User: The target is UPF0102 protein DRP83_02720 from Planctomycetota: MWPFGPSRRQSQTPAGKPSRVPPDGQLGPRGEKLACRYLRRAGMKILARNYRCPAGEADILALDRIGAEQVLVFVEVKTRSGRRYTEPESAVNAAKQRKLRGIANYYLAAHQARVLAVRFDVVAIVIPPGGKPDIRHIPGAFE

The starting antibody Fv, numbered sequentially along each chain, is: VH: QVQLVQSGAEVKKPGASVKVSCKAFGYTFTDHSIHWVRQAPGQGLEWVGWIYPGDGDTNYAQKFQGRVTMTRDTSISTAYMELSRLRSDDTAVYYCARTVGAYGLFDIWGQGTMVTVSS VL: DIQMTQSPSSVSASVGDRVTIACRASESIYKALNWYQQRPGKAPQLLIYAASTLASGVPSRFSGSGSGTDFTLTINSLQPEDFATYYCQQTLKPPFTFGGGTKLEIK

Folding the sequences together gives this model.
């Protein structure tokens, strides 16, 4: 029987320097919540958060509508606490891209929705210490 | 038919406040953000801010922070922009616009409200 | 804030001409760039979104291109109704800034 103990938060900052950034365990979920609100405010419908299937997990599934066209959107949320050591905000490595395409194929088959166009977006969020979140939405970051 | 209808022209003195309304028709008001954009005579377009009618959340351009307040009344599908401590360089047409989708399209615009600030 | 610079500020052209308008962002905005047309005394109207996608009902003589920082609006075979002012707008992040505009005049 596994005993339950209190959770402990740990700083991700290298040894020798205190950090005011949120612990990793809260940064990701906070970023995803911010992303969902941002996307909804853009007029997108959130279909699922943390969508899981045999092909993997996607952060956010949403529906985008422009005129008569509906687009199924798989959103990767990238959250960080500062601007040091930055890579391109739109970057999603090849392995993750393949995984997301597999998730999209599974979803379309499982919901008999193969007629929908598919798009892959990135929402990049910087949450500086003591500052307001900086949210950038990059539609169609990869194909 | 989808449209946004704004309140009429206003003439104000420096230091006063103005409140412009934007009433939505033909769509679910709470589903789309309303953005405010102004245009001084003979000048370009300037983004003021947005309000999301679903929860009342707002985002203002830094230039207007502390002077602008955006609100809405969901019972009458109406958004408002109030600008305080008016100056002569606030003279402009103020537009409201609806956004659609991830690309931030302003697909429907109000007719504009002329606000004139003069001594 | 992301600054958007349009050039030229005005263009004189004749019906049938090809006109090109440039828009530059102060940092990469990927393809988060919309174009609007504004006739005198009227509200702006959406022309192009996502840098290159025509809005519904927009004639095919309009086209947009670019990504990153440099964008172009092209009007092929200018028509009388095309004399207006054109604005680009970035939609990557707030504030959603506009370019200074390009006034297209008949001559």
């Amino acid at each position: 029987m596994w005993p339950f103990g209190p959770s402990r938060r740990q700083s991700q900052t290298p040894a020798g320097k205190p950090s005011r950034v949120p612990p990793d365990g809260q940064l990701g979920p906070r970023g995803e919540k911010l992303a969902c609100r941002y996307l909804r405010r853009a007029g997108m419908k959130i279909l699922a958060r943390n969508y899981r299937c045999p092909a993997g997990e996607a952060d956010i599934l949403a529906l985008d509508r422009i005129g008569a066209e509906q687009v199924l959107v798989f959103v990767e949320v990238k959250t960080r606490s500062g601007r040091r050591y930055t890579e391109p905000e739109s970057a999603v490595n090849a392995a993750k891209q393949r995984k997301l395409r597999g998730i999209a194929n599974y979803y379309l088959a499982a919901h008999q929705a193969r007629v929908l166009a598919v798009r892959f977006d990135v929402v990049a969020i910087v949450i500086p210490p003591g500052g307001k979140p900086d949210i950038r939405h990059i539609p169609g970051a990869f194909e | 038919q989808v449209q946004l209808v704004q309140s009429g022209a206003e003439v104000k003195k420096p230091g006063a406040s103005v409140k412009v309304s934007c009433k939505a028709f033909g769509y679910t008001f709470t589903d789309h953000s309303i953005h405010w954009v102004r245009q001084a005579p003979g000048q370009g377009l300037e983004w003021v801010g947005w309000i999301y009618p679903g929860d009342g959340d707002t985002n203002y351009a830094q230039k207007f922070q502390g002077r602008v307040t955006m609100t809405r009344d969901t019972s009458i599908s109406t958004a408002y922009m109030e600008l305080s401590r008016l100056r002569s360089d606030d003279t402009a047409v103020y537009y409201c616009a609806r956004t659609v989708g991830a690309y931030g399209l302003f697909d429907i615009w109000g007719q504009g409200t002329m606000v004139t600030v003069s001594s | 804030d992301i600054q958007m610079t349009q050039s030229p500020s005005s263009v004189s052209a004749s019906v049938g001409d090809r006109v090109t308008i440039a828009c530059r962002a102060s940092e990469s905005i990927y393809k988060a760039l919309n174009w609007y047309q504004q006739r005198p005394g009227k509200a702006p109207q959406l022309l192009i979104y996502a840098a290159s996608t025509l809005a519904s009902g927009v004639p095919s003589r309009f086209s947009g291109s670019g990504s990153g920082t440099d964008f172009t609006l092209t009007i092929n075979s200018l028509q009388p109704e095309d004399f207006a002012t054109y604005y680009c707008q970035q939609t990557l992040k707030p504030p959603f800034t506009f370019g200074g505009g390009t006034k297209l005049e008949i001559k």

Expert: All structures and binding effects here come from computed models of the complex, not from measurements.

User: With H: and L: marking the antibody chains and target residues unprefixed, what does H:Y103→F do?

Expert: The modelled interface deteriorates. Either ring at this CDR-H3 position rests against I66, R119 and P139, and H:S33 even gains a backbone-to-backbone hydrogen bond with R41. The contacts do not explain the cost of removing the hydroxyl. The starting design remains the current lead.

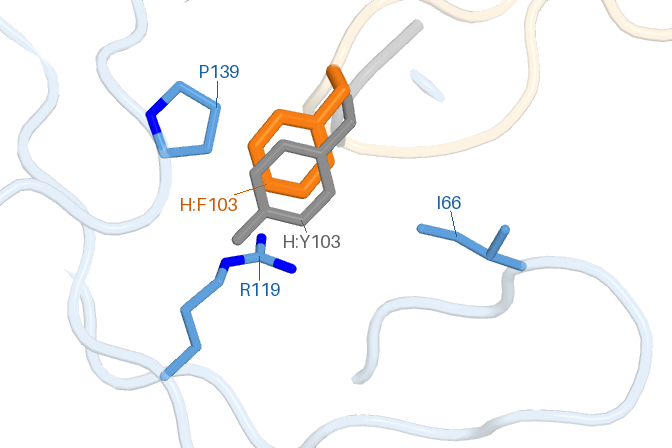
H:Y103→F beside I66, R119 and P139, with the old side chain gray, the new one orange and target residues blue. These views use one predicted model apiece and draw its polar contacts as dashes; some don't hold up in repeat predictions, and the text doesn't count them.

User: What about H:D55→N in CDR-H2?

Expert: It is predicted to be strongly deleterious. The aspartate forms a salt bridge with R41, whereas the asparagine variant cannot be placed reliably on the target. The two side chains are similar in size, so the lost negative charge may be responsible.

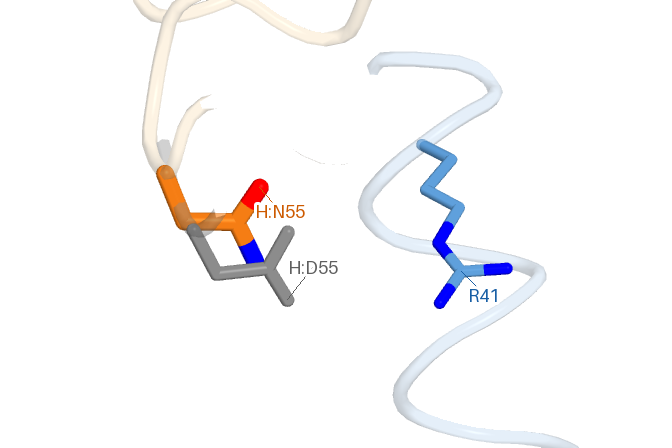
H:D55→N shown with target R41.

User: How does L:Y30→R fare in CDR-L1?

Expert: The predicted effect is negative. Tyrosine lies against S90 and I138; arginine keeps I138 but trades S90 for a salt bridge with E87. Meanwhile, H:Y103 leaves I66 and gains a hydrogen bond to the P139 backbone. The new polar contacts apparently do not repay the lost aromatic packing.

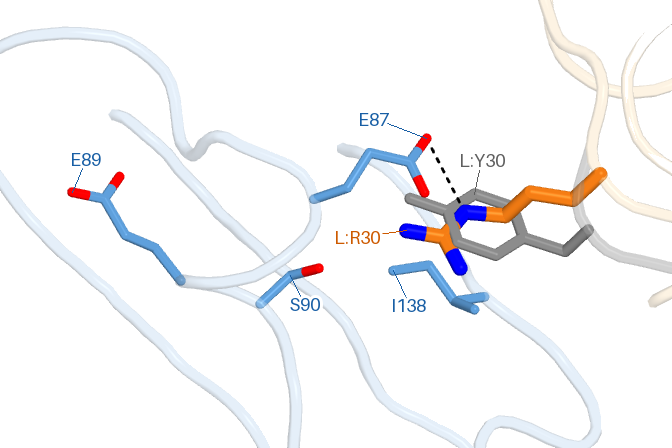
L:Y30→R among target E87, E89, S90 and I138.

User: And H:Y52→F in CDR-H2?

Expert: This substitution is predicted to be neutral, and the current lead stays. Phenylalanine preserves the tyrosine's contact with R41 and also reaches R40, suggesting that the ring does the work here and the hydroxyl is dispensable.

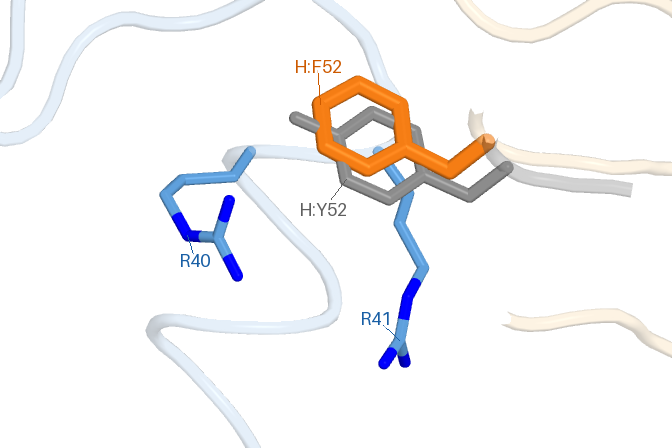
H:Y52→F next to target R40 and R41.

User: What happens with L:A32→N in CDR-L1?

Expert: The modelled interface improves, and this variant becomes the current lead. Alanine has no consistent contact, while asparagine hydrogen-bonds to the backbone of H137, in a target strand. Its short amide probably satisfies an accessible backbone group that a methyl cannot. The gain comes despite H:Y103 losing contact with I66 and R119.

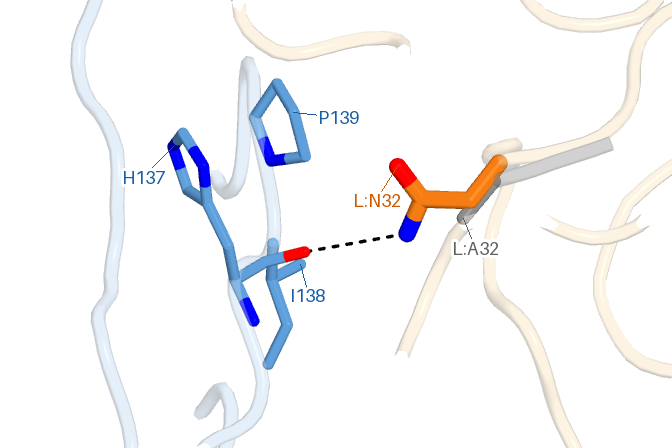
L:A32→N alongside target H137, I138 and P139.

User: What does H:D55→G/H:Y103→A/L:K93→F do to that design?

Expert: The predicted effect is strongly negative, with no dependable placement of the antibody. In the current lead, H:D55 only grazes R41, H:Y103 rests on P139, and L:K93 in CDR-L3 forms a salt bridge with D134 while lying against R136. The variant removes all these side chains at once, so the damage cannot be assigned to any one substitution.

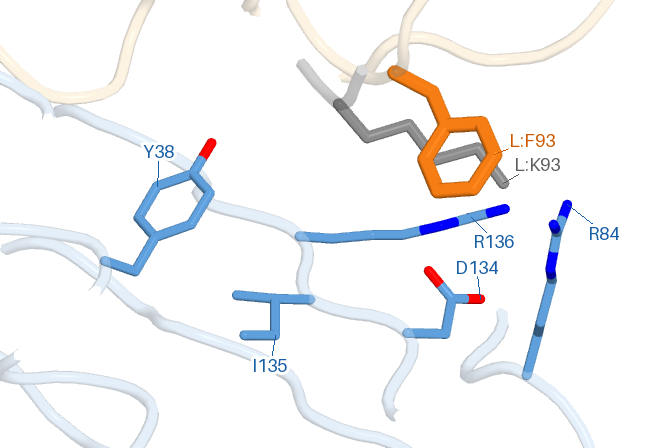
L:K93→F with target Y38, R84, D134, I135 and R136.

User: How about L:K93→N alone?

Expert: The modelled interface is about as good as before, so the current lead keeps lysine. Asparagine replaces the salt bridge with hydrogen bonds to D134 and the I135 backbone, and still lies against R136. Lysine is attracted to D134 but sits near the positive R136, so giving up both attraction and repulsion for neutral hydrogen bonds may be an even trade.

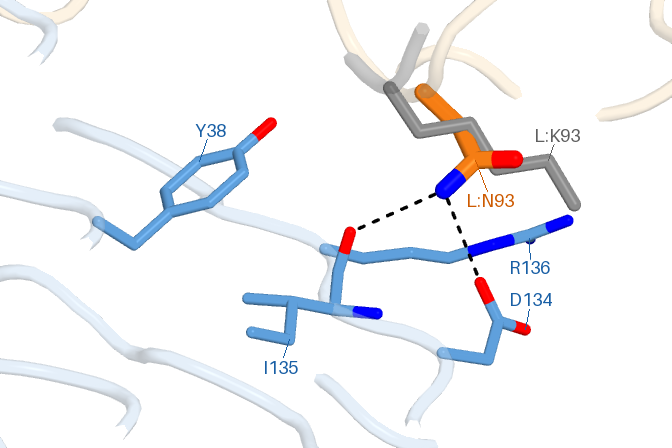
L:K93→N near target Y38, D134, I135 and R136.

User: What comes of L:Y30→N/L:Y49→T/L:K93→R?

Expert: The modelled interface deteriorates sharply. In the current lead, L:Y30 hydrogen-bonds to E89 and contacts S90 and I138, while the framework residue L:Y49 leans on I66. Their smaller replacements only brush I138 and I66, respectively, and L:R93 keeps none of the lysine's contacts despite its matching charge.

The antibody shifts, bringing L:T53 against I66 but separating L:N32 from H137 and L:L92 from R136. Losing the rings may remove support for the light chain, though the arginine could also contribute.

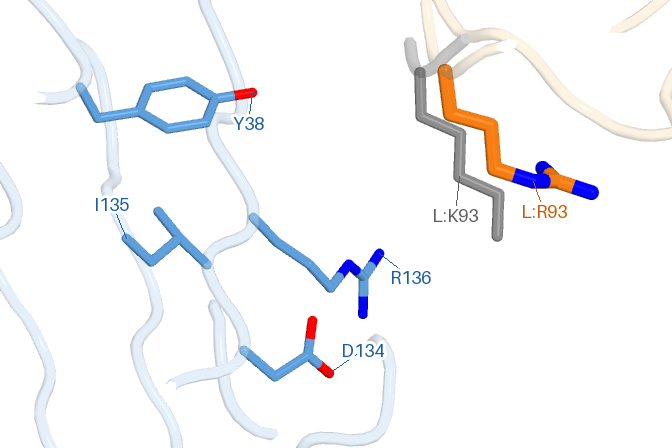
L:K93→R shown with target Y38, D134, I135 and R136.

User: What is the effect of H:L105→A in CDR-H3?

Expert: It is predicted to be deleterious. Leucine has no persistent target contact, and alanine only skims I66. Elsewhere, H:V100 settles against I66 and the salt bridge between L:K93 and D134 disappears. The leucine may therefore act indirectly, supporting the loop or the pairing of the antibody chains.

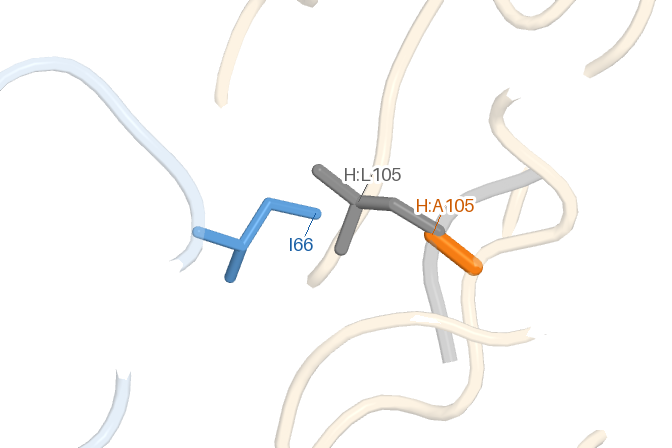
H:L105→A with target I66.

User: And its neighbor, H:G104→L?

Expert: The predicted effect is positive, so it joins L:A32→N in the current lead. Glycine makes no lasting contact, whereas leucine sits against A42 at the end of a target helix. H:Y103 also regains I66 and R119. A nonpolar side chain plausibly fills space beside the small alanine and steadies CDR-H3.

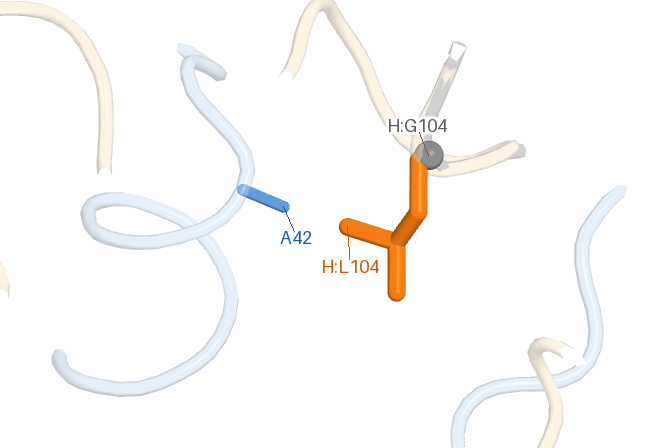
H:G104→L beside target A42.

User: How does H:D31→S/H:W50→M/L:N32→I compare?

Expert: This variant is predicted to be highly deleterious. In CDR-H1, H:D31 grazes G43, and serine stays similarly peripheral near R40 and G43. In CDR-H2, H:W50 lies against Y38 and R41, contacts that methionine fails to keep. L:I32 exchanges the hydrogen bond to the H137 backbone for nonpolar contact with I138 and P139.

Also lost are the links from H:Y103 to R119, L:Y30 to E89 and L:K93 to D134. Removing the broad indole and the amide are both plausible causes, but their effects cannot be separated.

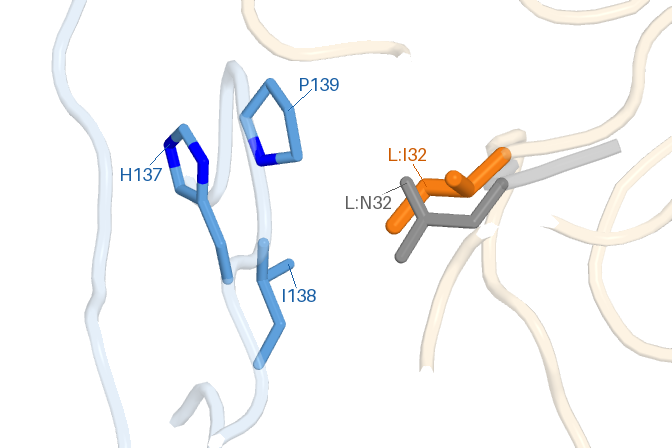
L:N32→I next to target H137, I138 and P139.

User: What does H:Y52→F do in the current lead, with L:N32 and H:L104 present?

Expert: Again the predicted effect is neutral, and the substitution is not kept. Tyrosine now contacts both R40 and R41, and phenylalanine does the same. This supports the idea that a flat ring against the arginines is sufficient.

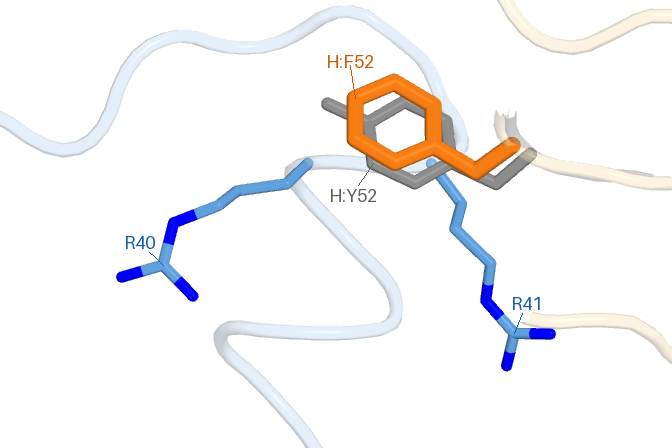
H:Y52→F alongside target R40 and R41.

User: What about H:D55→T?

Expert: The modelled interface deteriorates severely, and no trustworthy arrangement of the complex emerges. H:D55 has no stable target contact in the current lead, so a lost salt bridge cannot explain this. Every variant replacing it fares badly, perhaps because aspartate maintains the shape of CDR-H2 or the negative charge facing R41.

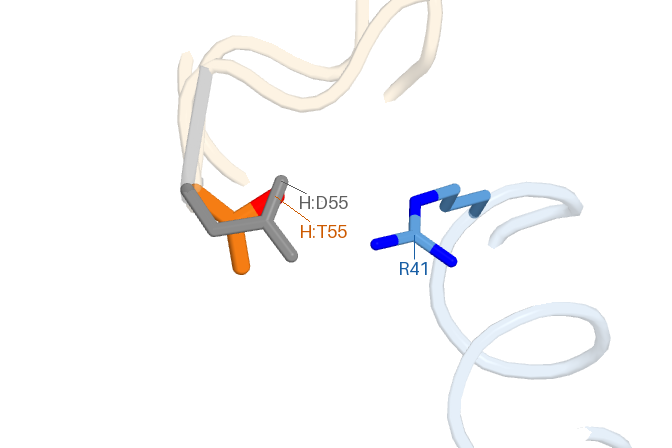
H:D55→T near target R41, with the variant overlaid on the earlier design's pose.

User: How does H:T99→S/L:K93→N/L:P94→G turn out?

Expert: It is predicted to be beneficial and becomes the current lead. In CDR-H3, H:T99 only brushes R41, while serine brushes R41 and A42. L:N93 again swaps the salt bridge for hydrogen bonds to D134 and the I135 backbone, keeping R136. Glycine gives up the faint contacts of L:P94 with Y38 and I135.

Elsewhere, H:N59 gains a hydrogen bond to R41, and H:Y103 gains one to the P139 backbone while leaving R119. Since L:K93→N alone is neutral in an earlier design, the gain belongs to the combination, possibly because smaller residues let the loops settle differently.

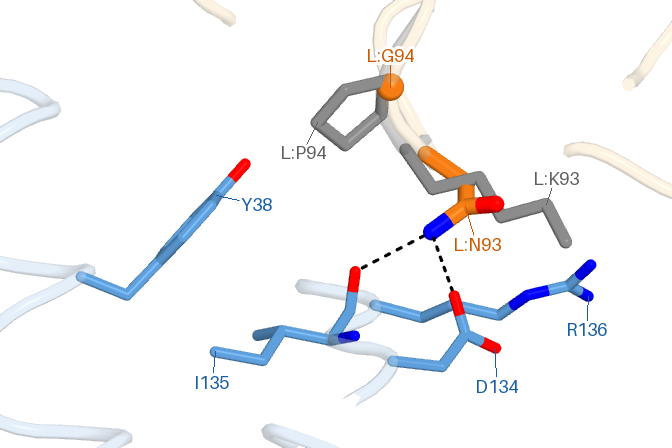
L:K93→N/L:P94→G with target Y38, D134, I135 and R136.

User: And L:N93→H?

Expert: That is predicted to be neutral, so asparagine stays. Histidine retains the hydrogen bond to D134 and the contact with R136, but loses the bond to the I135 backbone. Its ring also rests against D134, which may compensate.

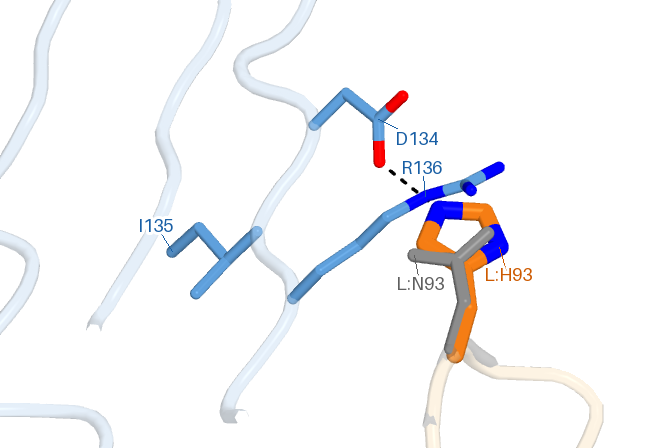
L:N93→H beside target D134, I135 and R136.

User: Which design is best overall?

Expert: It carries H:T99→S/H:G104→L/L:A32→N/L:K93→N/L:P94→G. Its modelled interface improves greatly over the start and is predicted with confidence.

Its sequences are: VH: QVQLVQSGAEVKKPGASVKVSCKAFGYTFTDHSIHWVRQAPGQGLEWVGWIYPGDGDTNYAQKFQGRVTMTRDTSISTAYMELSRLRSDDTAVYYCARSVGAYLLFDIWGQGTMVTVSS VL: DIQMTQSPSSVSASVGDRVTIACRASESIYKNLNWYQQRPGKAPQLLIYAASTLASGVPSRFSGSGSGTDFTLTINSLQPEDFATYYCQQTLNGPFTFGGGTKLEIK

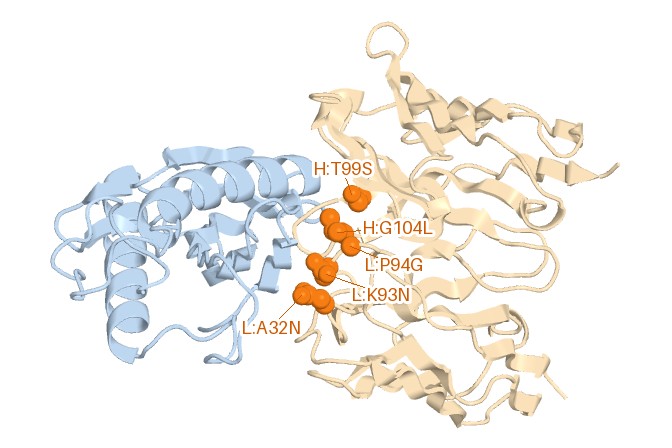
The whole final complex, with the target pale blue, the binder pale orange and side chains that differ from the start as orange spheres.

User: What does this target want from a binder?

Expert: The predictions favor surrounding R41 with aromatic and polar partners: rings at H:W50 and H:Y52, where phenylalanine also serves, a salt bridge from H:D57 and a hydrogen bond from H:N59. H:S33 and H:G101 bond to the backbone of R41 and A42, respectively, and the nonpolar H:L104 covers A42.

Along the target strands, they favor the H:A102 backbone bonding to D64, and tyrosines at H:Y103 against P139, L:Y49 against I66 and L:Y30 between I138 and the E89–S90 loop. An amide at L:N32 suits the H137 backbone. R136 takes an acidic partner in L:E27 and a nonpolar one in L:L92. Facing D134, a hydrogen-bond donor fits, whether asparagine, histidine or lysine; the best design combines L:N93 with the small H:S99 and L:G94.

The models disfavor replacing H:D55 or trimming H:L105 to alanine, even when neither steadily contacts the target. They also argue against removing the H:Y103 hydroxyl, putting arginine in place of L:Y30, and combining substitutions that strip away the existing interface rings.